The starting design is a 63-residue minibinder that lays two helices and the loop between them against a bacterial class I SAM-dependent methyltransferase, touching mostly the enzyme's loops.

Target: MLKNILYKGIKKLYHLSITGLNKGPHVTRFYMYKYLVKFSESRPADQKVLSISHSENLARIIGFKDEQITDASYPEINILDLPFNDAEFDAVVSDQVLEHVEGNPQLAIDEMFRVLKPNGISVQATCLINPVHGAPKDFWRFTPEGLKHLTKHHGEVLDVGGWGNPYVWLFIFLGLRFEPIPNSQWHPAHWLATKNVKSWPISTWVINKKRITD

Starting binder: GKLTPEQRQEYISVYRQYQELMMRYDAGTGYDNPEEQEDFDEQLEDLQRQIRQYDRQEKGEDV

All structures here are computed, and each mutation's effect is inferred from how a prediction model scores the interface, with nothing measured. Every step mutates the binder and is compared with the current lead, initially the starting design.

## Step 1: D26N

Binder D26, in helix 1, hydrogen-bonds to target H26, forms a salt bridge with R29, and lies against Y33 and near the like-charged D95. What does D26N do?

The score is essentially unchanged, and the current lead stays. Asparagine keeps the hydrogen bond and packing, so losing the salt bridge may be offset by relief from repulsion.

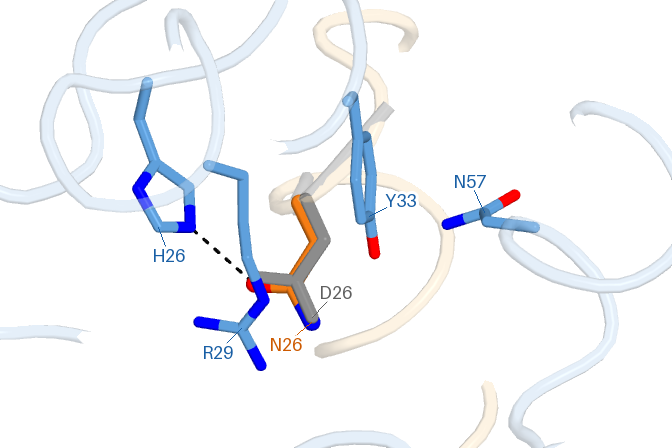
D26N beside target H26, R29 and Y33, with the old side chain gray, the new one orange and target residues blue. Here and below, any dashes link polar atoms that lie close in one sampled model; a bond that most other predictions lack is treated as absent in the text.

## Step 2: D41P+R52N+E61T

In helix 2, binder D41 pairs with target K11 and R52 hydrogen-bonds to the target's G134 backbone, while E61 in the tail pairs with target K137. How does D41P+R52N+E61T fare?

Predicted affinity falls sharply. Both salt bridges vanish and N52 only grazes the target. Proline may also disturb the helix, but no single cause is isolated.

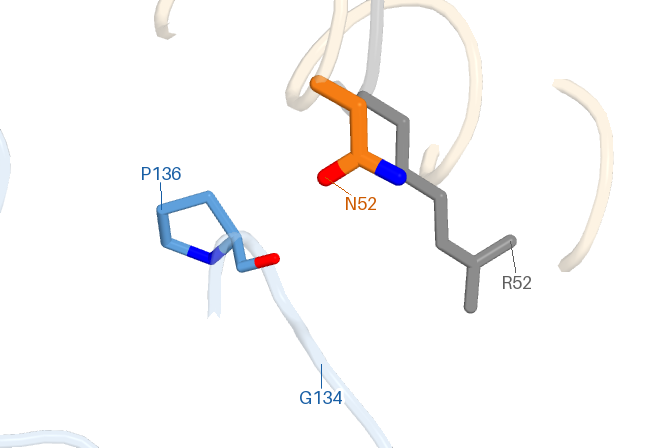
R52N near target G134 and P136.

## Step 3: D41E+D55E+K59Y

Binder D41, D55 and K59, all in helix 2, form salt bridges with target K11, K137 and E102, respectively. What follows from D41E+D55E+K59Y?

The variant is far inferior by the score, and the model cannot place it reliably. Longer acids and a lost positive charge may upset this pairing.

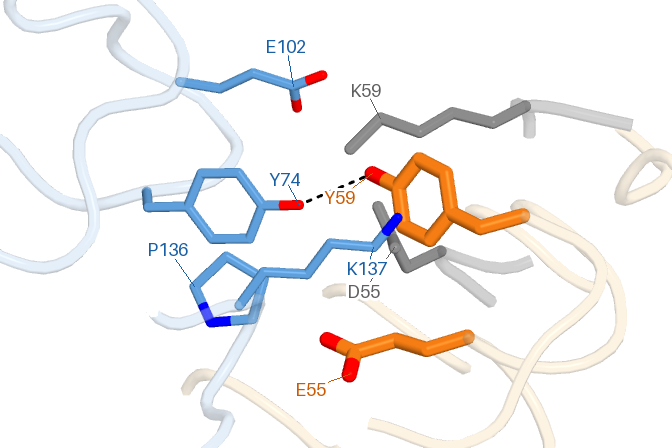
K59Y and D55E with target Y74, E102, P136 and K137.

## Step 4: Q19Y

Binder Q19, in helix 1, rests against target H54. What happens with Q19Y?

Predicted affinity rises, and this becomes the current lead. Tyrosine packs against target S53, H54, S73 and Y74 and hydrogen-bonds to S53 and the Y74 backbone. Filling this polar niche apparently outweighs small contact losses at binder Y11 and Y18.

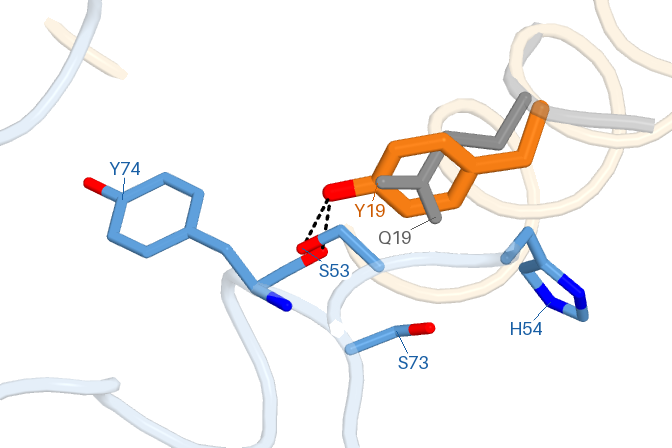
Q19Y among target S53, H54, S73 and Y74.

## Step 5: Y15Q

One turn away, binder Y15 lies against target Y74, P75 and P136 and hydrogen-bonds to the A135 backbone. How does Y15Q compare?

It is far inferior by the score, with no dependable binding arrangement. Glutamine can hydrogen-bond but probably cannot replace a ring spanning two target loops.

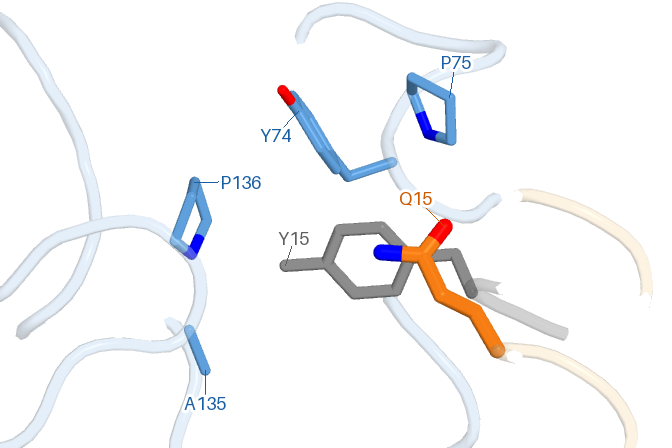
Y15Q with target Y74, P75, A135 and P136.

## Step 6: V14L+A27S+D55E

Binder V14 makes no lasting target contact, A27 brushes target P25, Y33 and N57, and D55 rests on target P136 while pairing with K137. What does V14L+A27S+D55E bring?

Predicted affinity falls. L14 and S27 add no contacts, E55 loses the salt bridge, and binder Y15 loses its hydrogen bond. Glutamate may be too long here, though it is not tested alone.

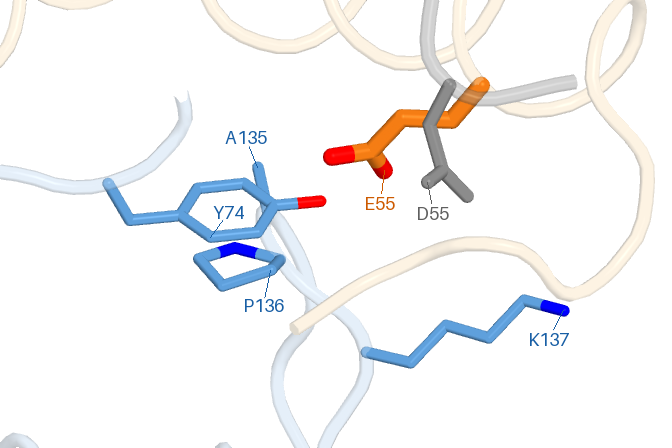
D55E near target Y74, A135, P136 and K137.

## Step 7: Y19W+Y31W+D55T

Binder Y19 occupies the niche by target S53, and D55 pairs with target K137. Y31, in the binder's connecting loop, touches target E179 and P180 and hydrogen-bonds to the F178 backbone. Where does Y19W+Y31W+D55T land?

It is much inferior by the score. W19 loses the S53 hydrogen bond and some packing, W31 packs without a hydrogen bond, and T55 has no charge for K137. Any of these could contribute.

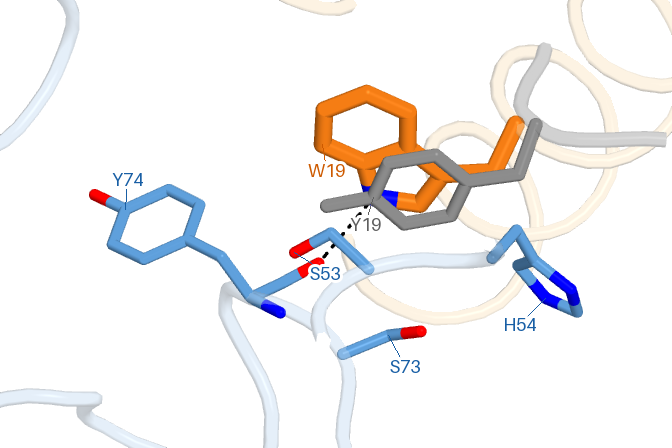
Y19W with target S53, H54, S73 and Y74.

## Step 8: Y19F+F40D+L44V

Binder Y19 hydrogen-bonds to target S53 and Y74, while F40 and L44 in helix 2 press against target F178. What is the effect of Y19F+F40D+L44V?

Predicted affinity drops steeply. F19 forms neither hydrogen bond, D40 and V44 leave F178, and binder Y31 loses its contacts. Both the missing hydroxyl and the reduced hydrophobic cover plausibly matter.

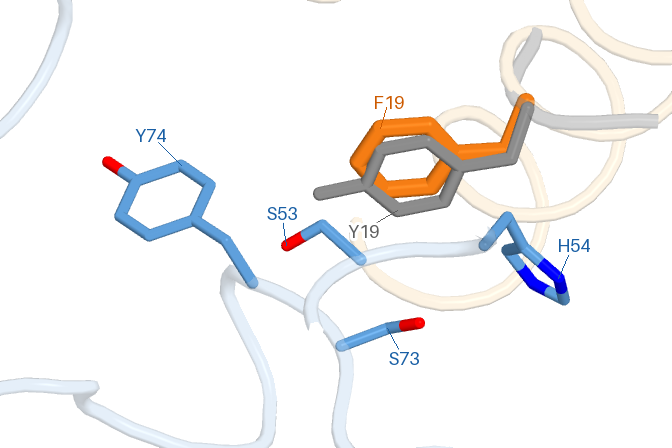
Y19F with target S53, H54, S73 and Y74.

## Step 9: Y15K

Binder Y15 spans the target's P75 and P136 loops. What does Y15K do?

Predicted affinity falls a long way, and no reliable placement emerges. Like glutamine, lysine lacks the flat face that seems to suit these prolines.

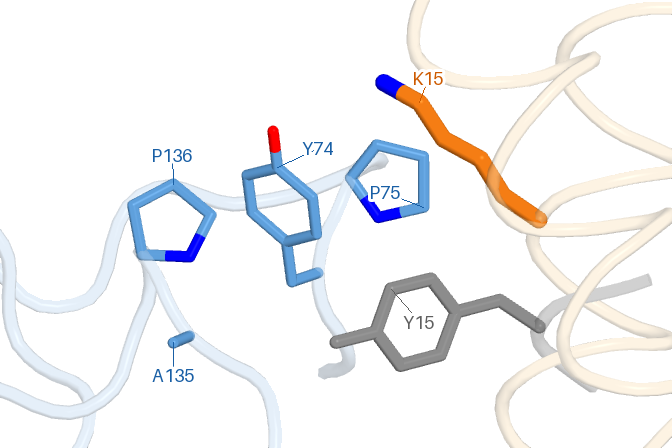
Y15K with target Y74, P75, A135 and P136.

## Step 10: Y25K+D26W+Y31R

Binder Y25 skims target H26 and F178, D26 engages target H26, R29 and Y33, and Y31 lies along target F178 to P180. How does Y25K+D26W+Y31R fare?

The result is far inferior by the score. K25 and W26 reach F178, but D26's polar bonds disappear, R31 leaves E179, and binder Y15 and Y19 shed contacts. The changes may shift helix 1.

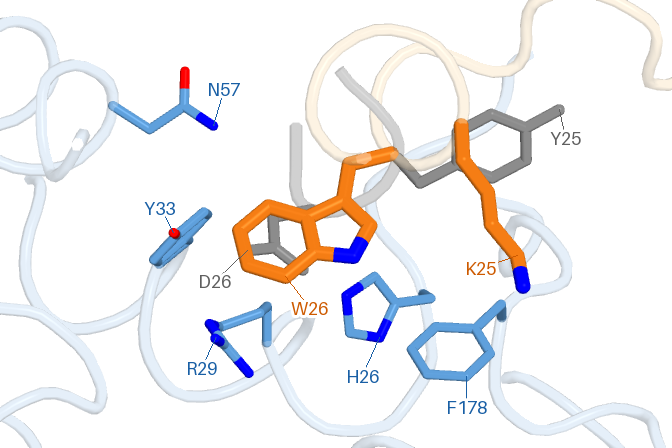
D26W and Y25K with target H26, R29, Y33 and F178.

## Step 11: R16L

Binder R16, in helix 1, has only glancing contact with target H54 and E76. What comes of R16L?

Predicted affinity holds about level, and the current lead is kept. Leucine settles against H54 while binder Y31 loses contact with target E179, perhaps an even trade.

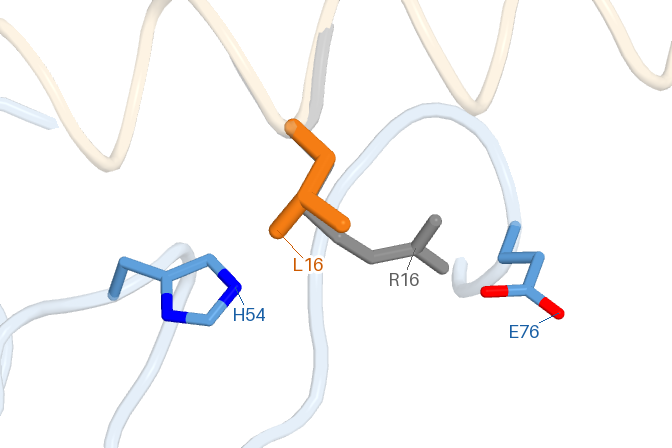
R16L near target H54 and E76.

## Step 12: Y25S+A27F+D55W

Binder Y25 and A27 sit lightly near target H26 and P25, and D55 pairs with target K137. What about Y25S+A27F+D55W?

It is inferior by the score. F27 packs against target P25, Y33 and N57, and W55 against P136 and K137. That packing apparently fails to repay the lost salt bridge at 55 and fewer contacts from binder Y31.

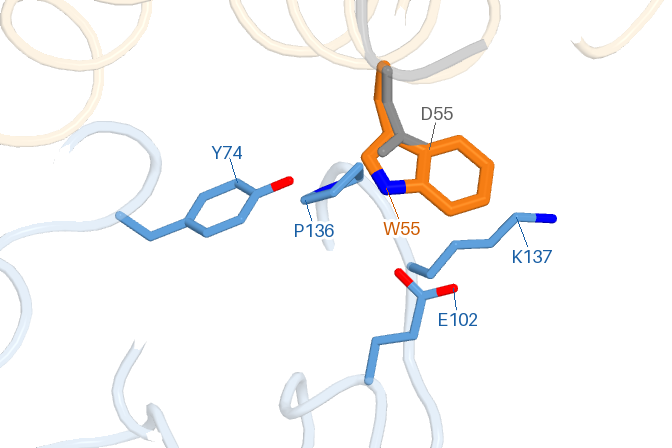
D55W with target E102, P136 and K137.

## Step 13: Y18F+E42L+K59Y

Binder Y18 and E42 just reach target A135 and K8, respectively, while K59 pairs with target E102. How does Y18F+E42L+K59Y compare?

Predicted affinity falls. F18 packs against A135, L42 makes no lasting contact, and Y59 swaps the salt bridge for a hydrogen bond to target Y74. Binder Y15 and Y19 each lose a hydrogen bond, which may contribute.

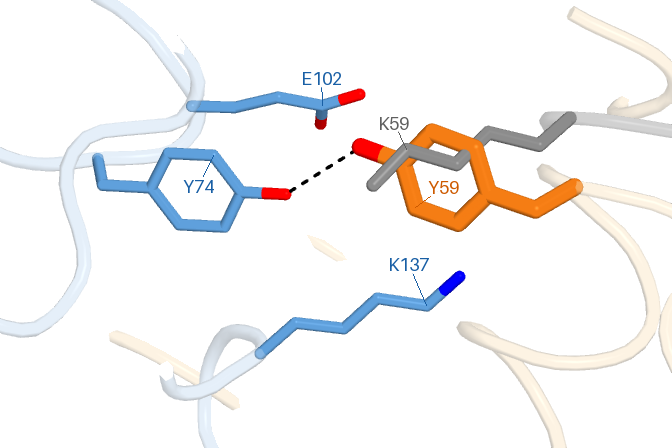
K59Y with target Y74, E102 and K137.

## Step 14: Y31W

Binder Y31 hydrogen-bonds to the target's F178 backbone and touches E179 and P180. What does Y31W do alone?

The score hardly moves, so the current lead stands. Tryptophan packs against all three residues, seemingly making up for the hydrogen bond. Step 7's decline therefore probably involves Y19W, D55T or both.

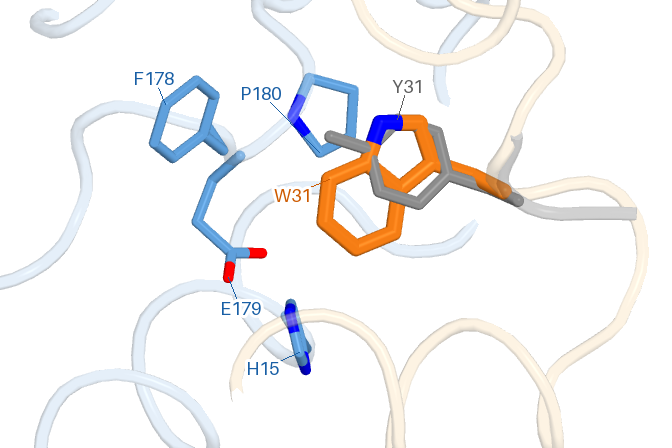
Y31W with target F178, E179 and P180.

## Step 15: R16H

Binder R16 sits at the fringe of target H54 and E76. What happens with R16H?

Predicted affinity is about the same, and the mutation is not kept. Histidine only brushes H54. Together with leucine's result, this suggests a tolerant position.

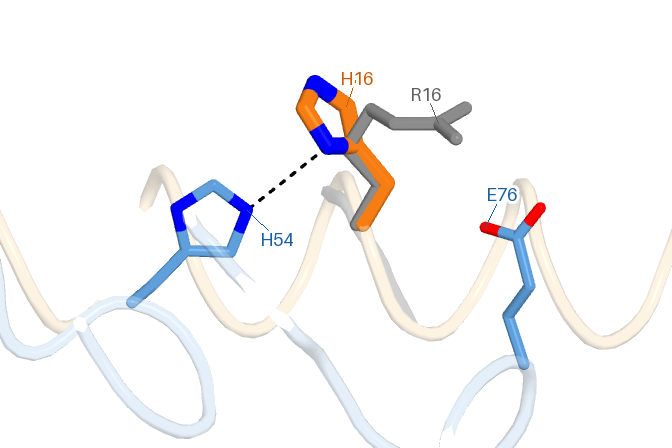
R16H near target H54 and E76.

## Step 16: R8W+I12V+R52Q

Binder R8 and R52 hydrogen-bond to the target backbone at P75 and G134, respectively, and I12 touches target E76. Where does R8W+I12V+R52Q land?

It is superior by the score and becomes the current lead. W8 lies against P75 and E76, V12 still touches E76, and Q52 keeps the hydrogen bond while packing against G134 and P136. Broader cover of both loops is a likely reason, though no one mutation can be credited.

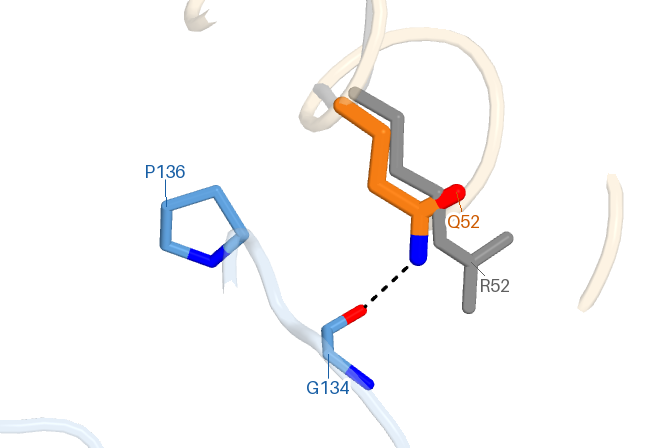
R52Q with target G134 and P136.

## Step 17: M23A

Binder M23, in helix 1, touches target E56, and its backbone hydrogen-bonds to target N57. What does M23A change?

The score stays much as it was, and so does the current lead. Alanine loses E56 but keeps the backbone bond, suggesting that the side chain contributes little.

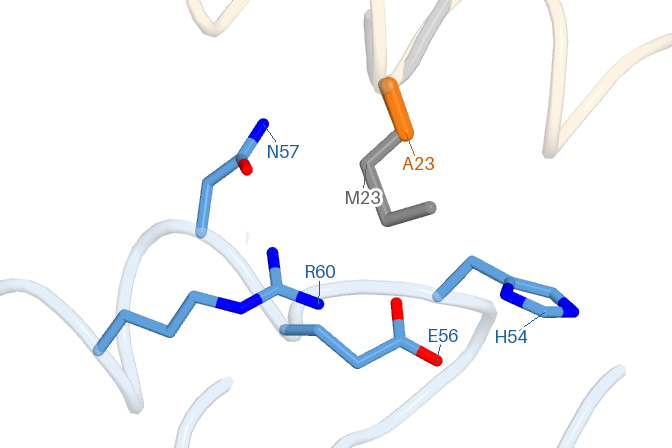
M23A near target E56 and N57.

## Step 18: Q9K+Y15H+Y25I

Binder Q9 has no lasting target contact, Y15 spans the target's P75 and P136 loops, and Y25 skims target P25, H26 and F178. How does Q9K+Y15H+Y25I fare?

Predicted affinity falls. K9 adds no contact and I25 packs against H26 and F178. The binder's H15 holds target Y74 and P75 but loses A135 and P136, and binder Y19 loses both hydrogen bonds. The smaller ring may be too short to bridge the loops, although the other mutations could contribute.

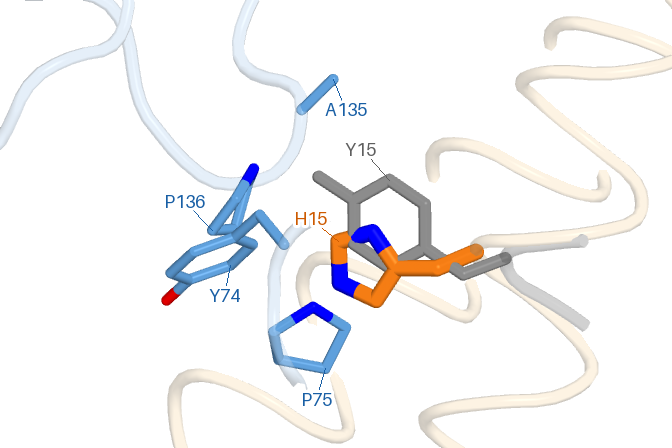
Y15H with target Y74, P75, A135 and P136.

## The resulting design and its target

The best design comes from step 16 and carries R8W+I12V+Q19Y+R52Q. It is far superior to the start by the score, and its interface is predicted with confidence.

Final binder: GKLTPEQWQEYVSVYRQYYELMMRYDAGTGYDNPEEQEDFDEQLEDLQRQIQQYDRQEKGEDV

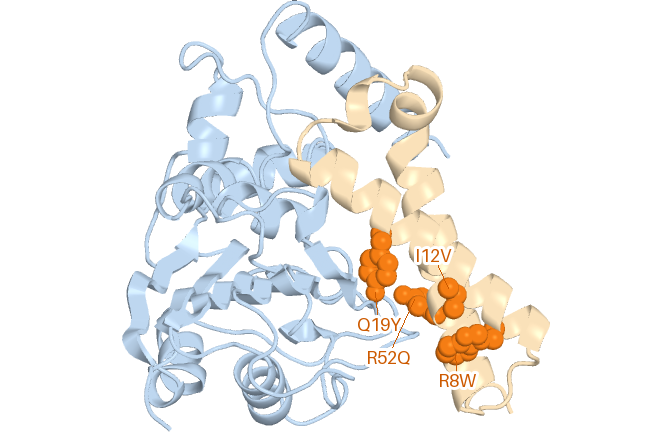
The final complex, with the target pale blue, the binder pale orange and side chains that differ from the start as orange spheres.

The predictions most clearly favor two binder tyrosines: Y15 bridging the target's P75 and P136 loops, and Y19 packing and hydrogen-bonding by target S53 and Y74. Evidence from combined mutations also favors binder W8, V12 and Q52 as a set, hydrophobic F40 and L44 over target F178, and D41, D55, K59 and E61 opposite complementary target charges.

Binder positions 16 and 23 appear tolerant, 26 accepts aspartate or asparagine, and 31 accepts tyrosine or tryptophan. The predictions argue against flexible polar side chains at 15 and, less directly, against replacing Y19, stripping the cover from target F178, or giving up the salt bridges around helix 2.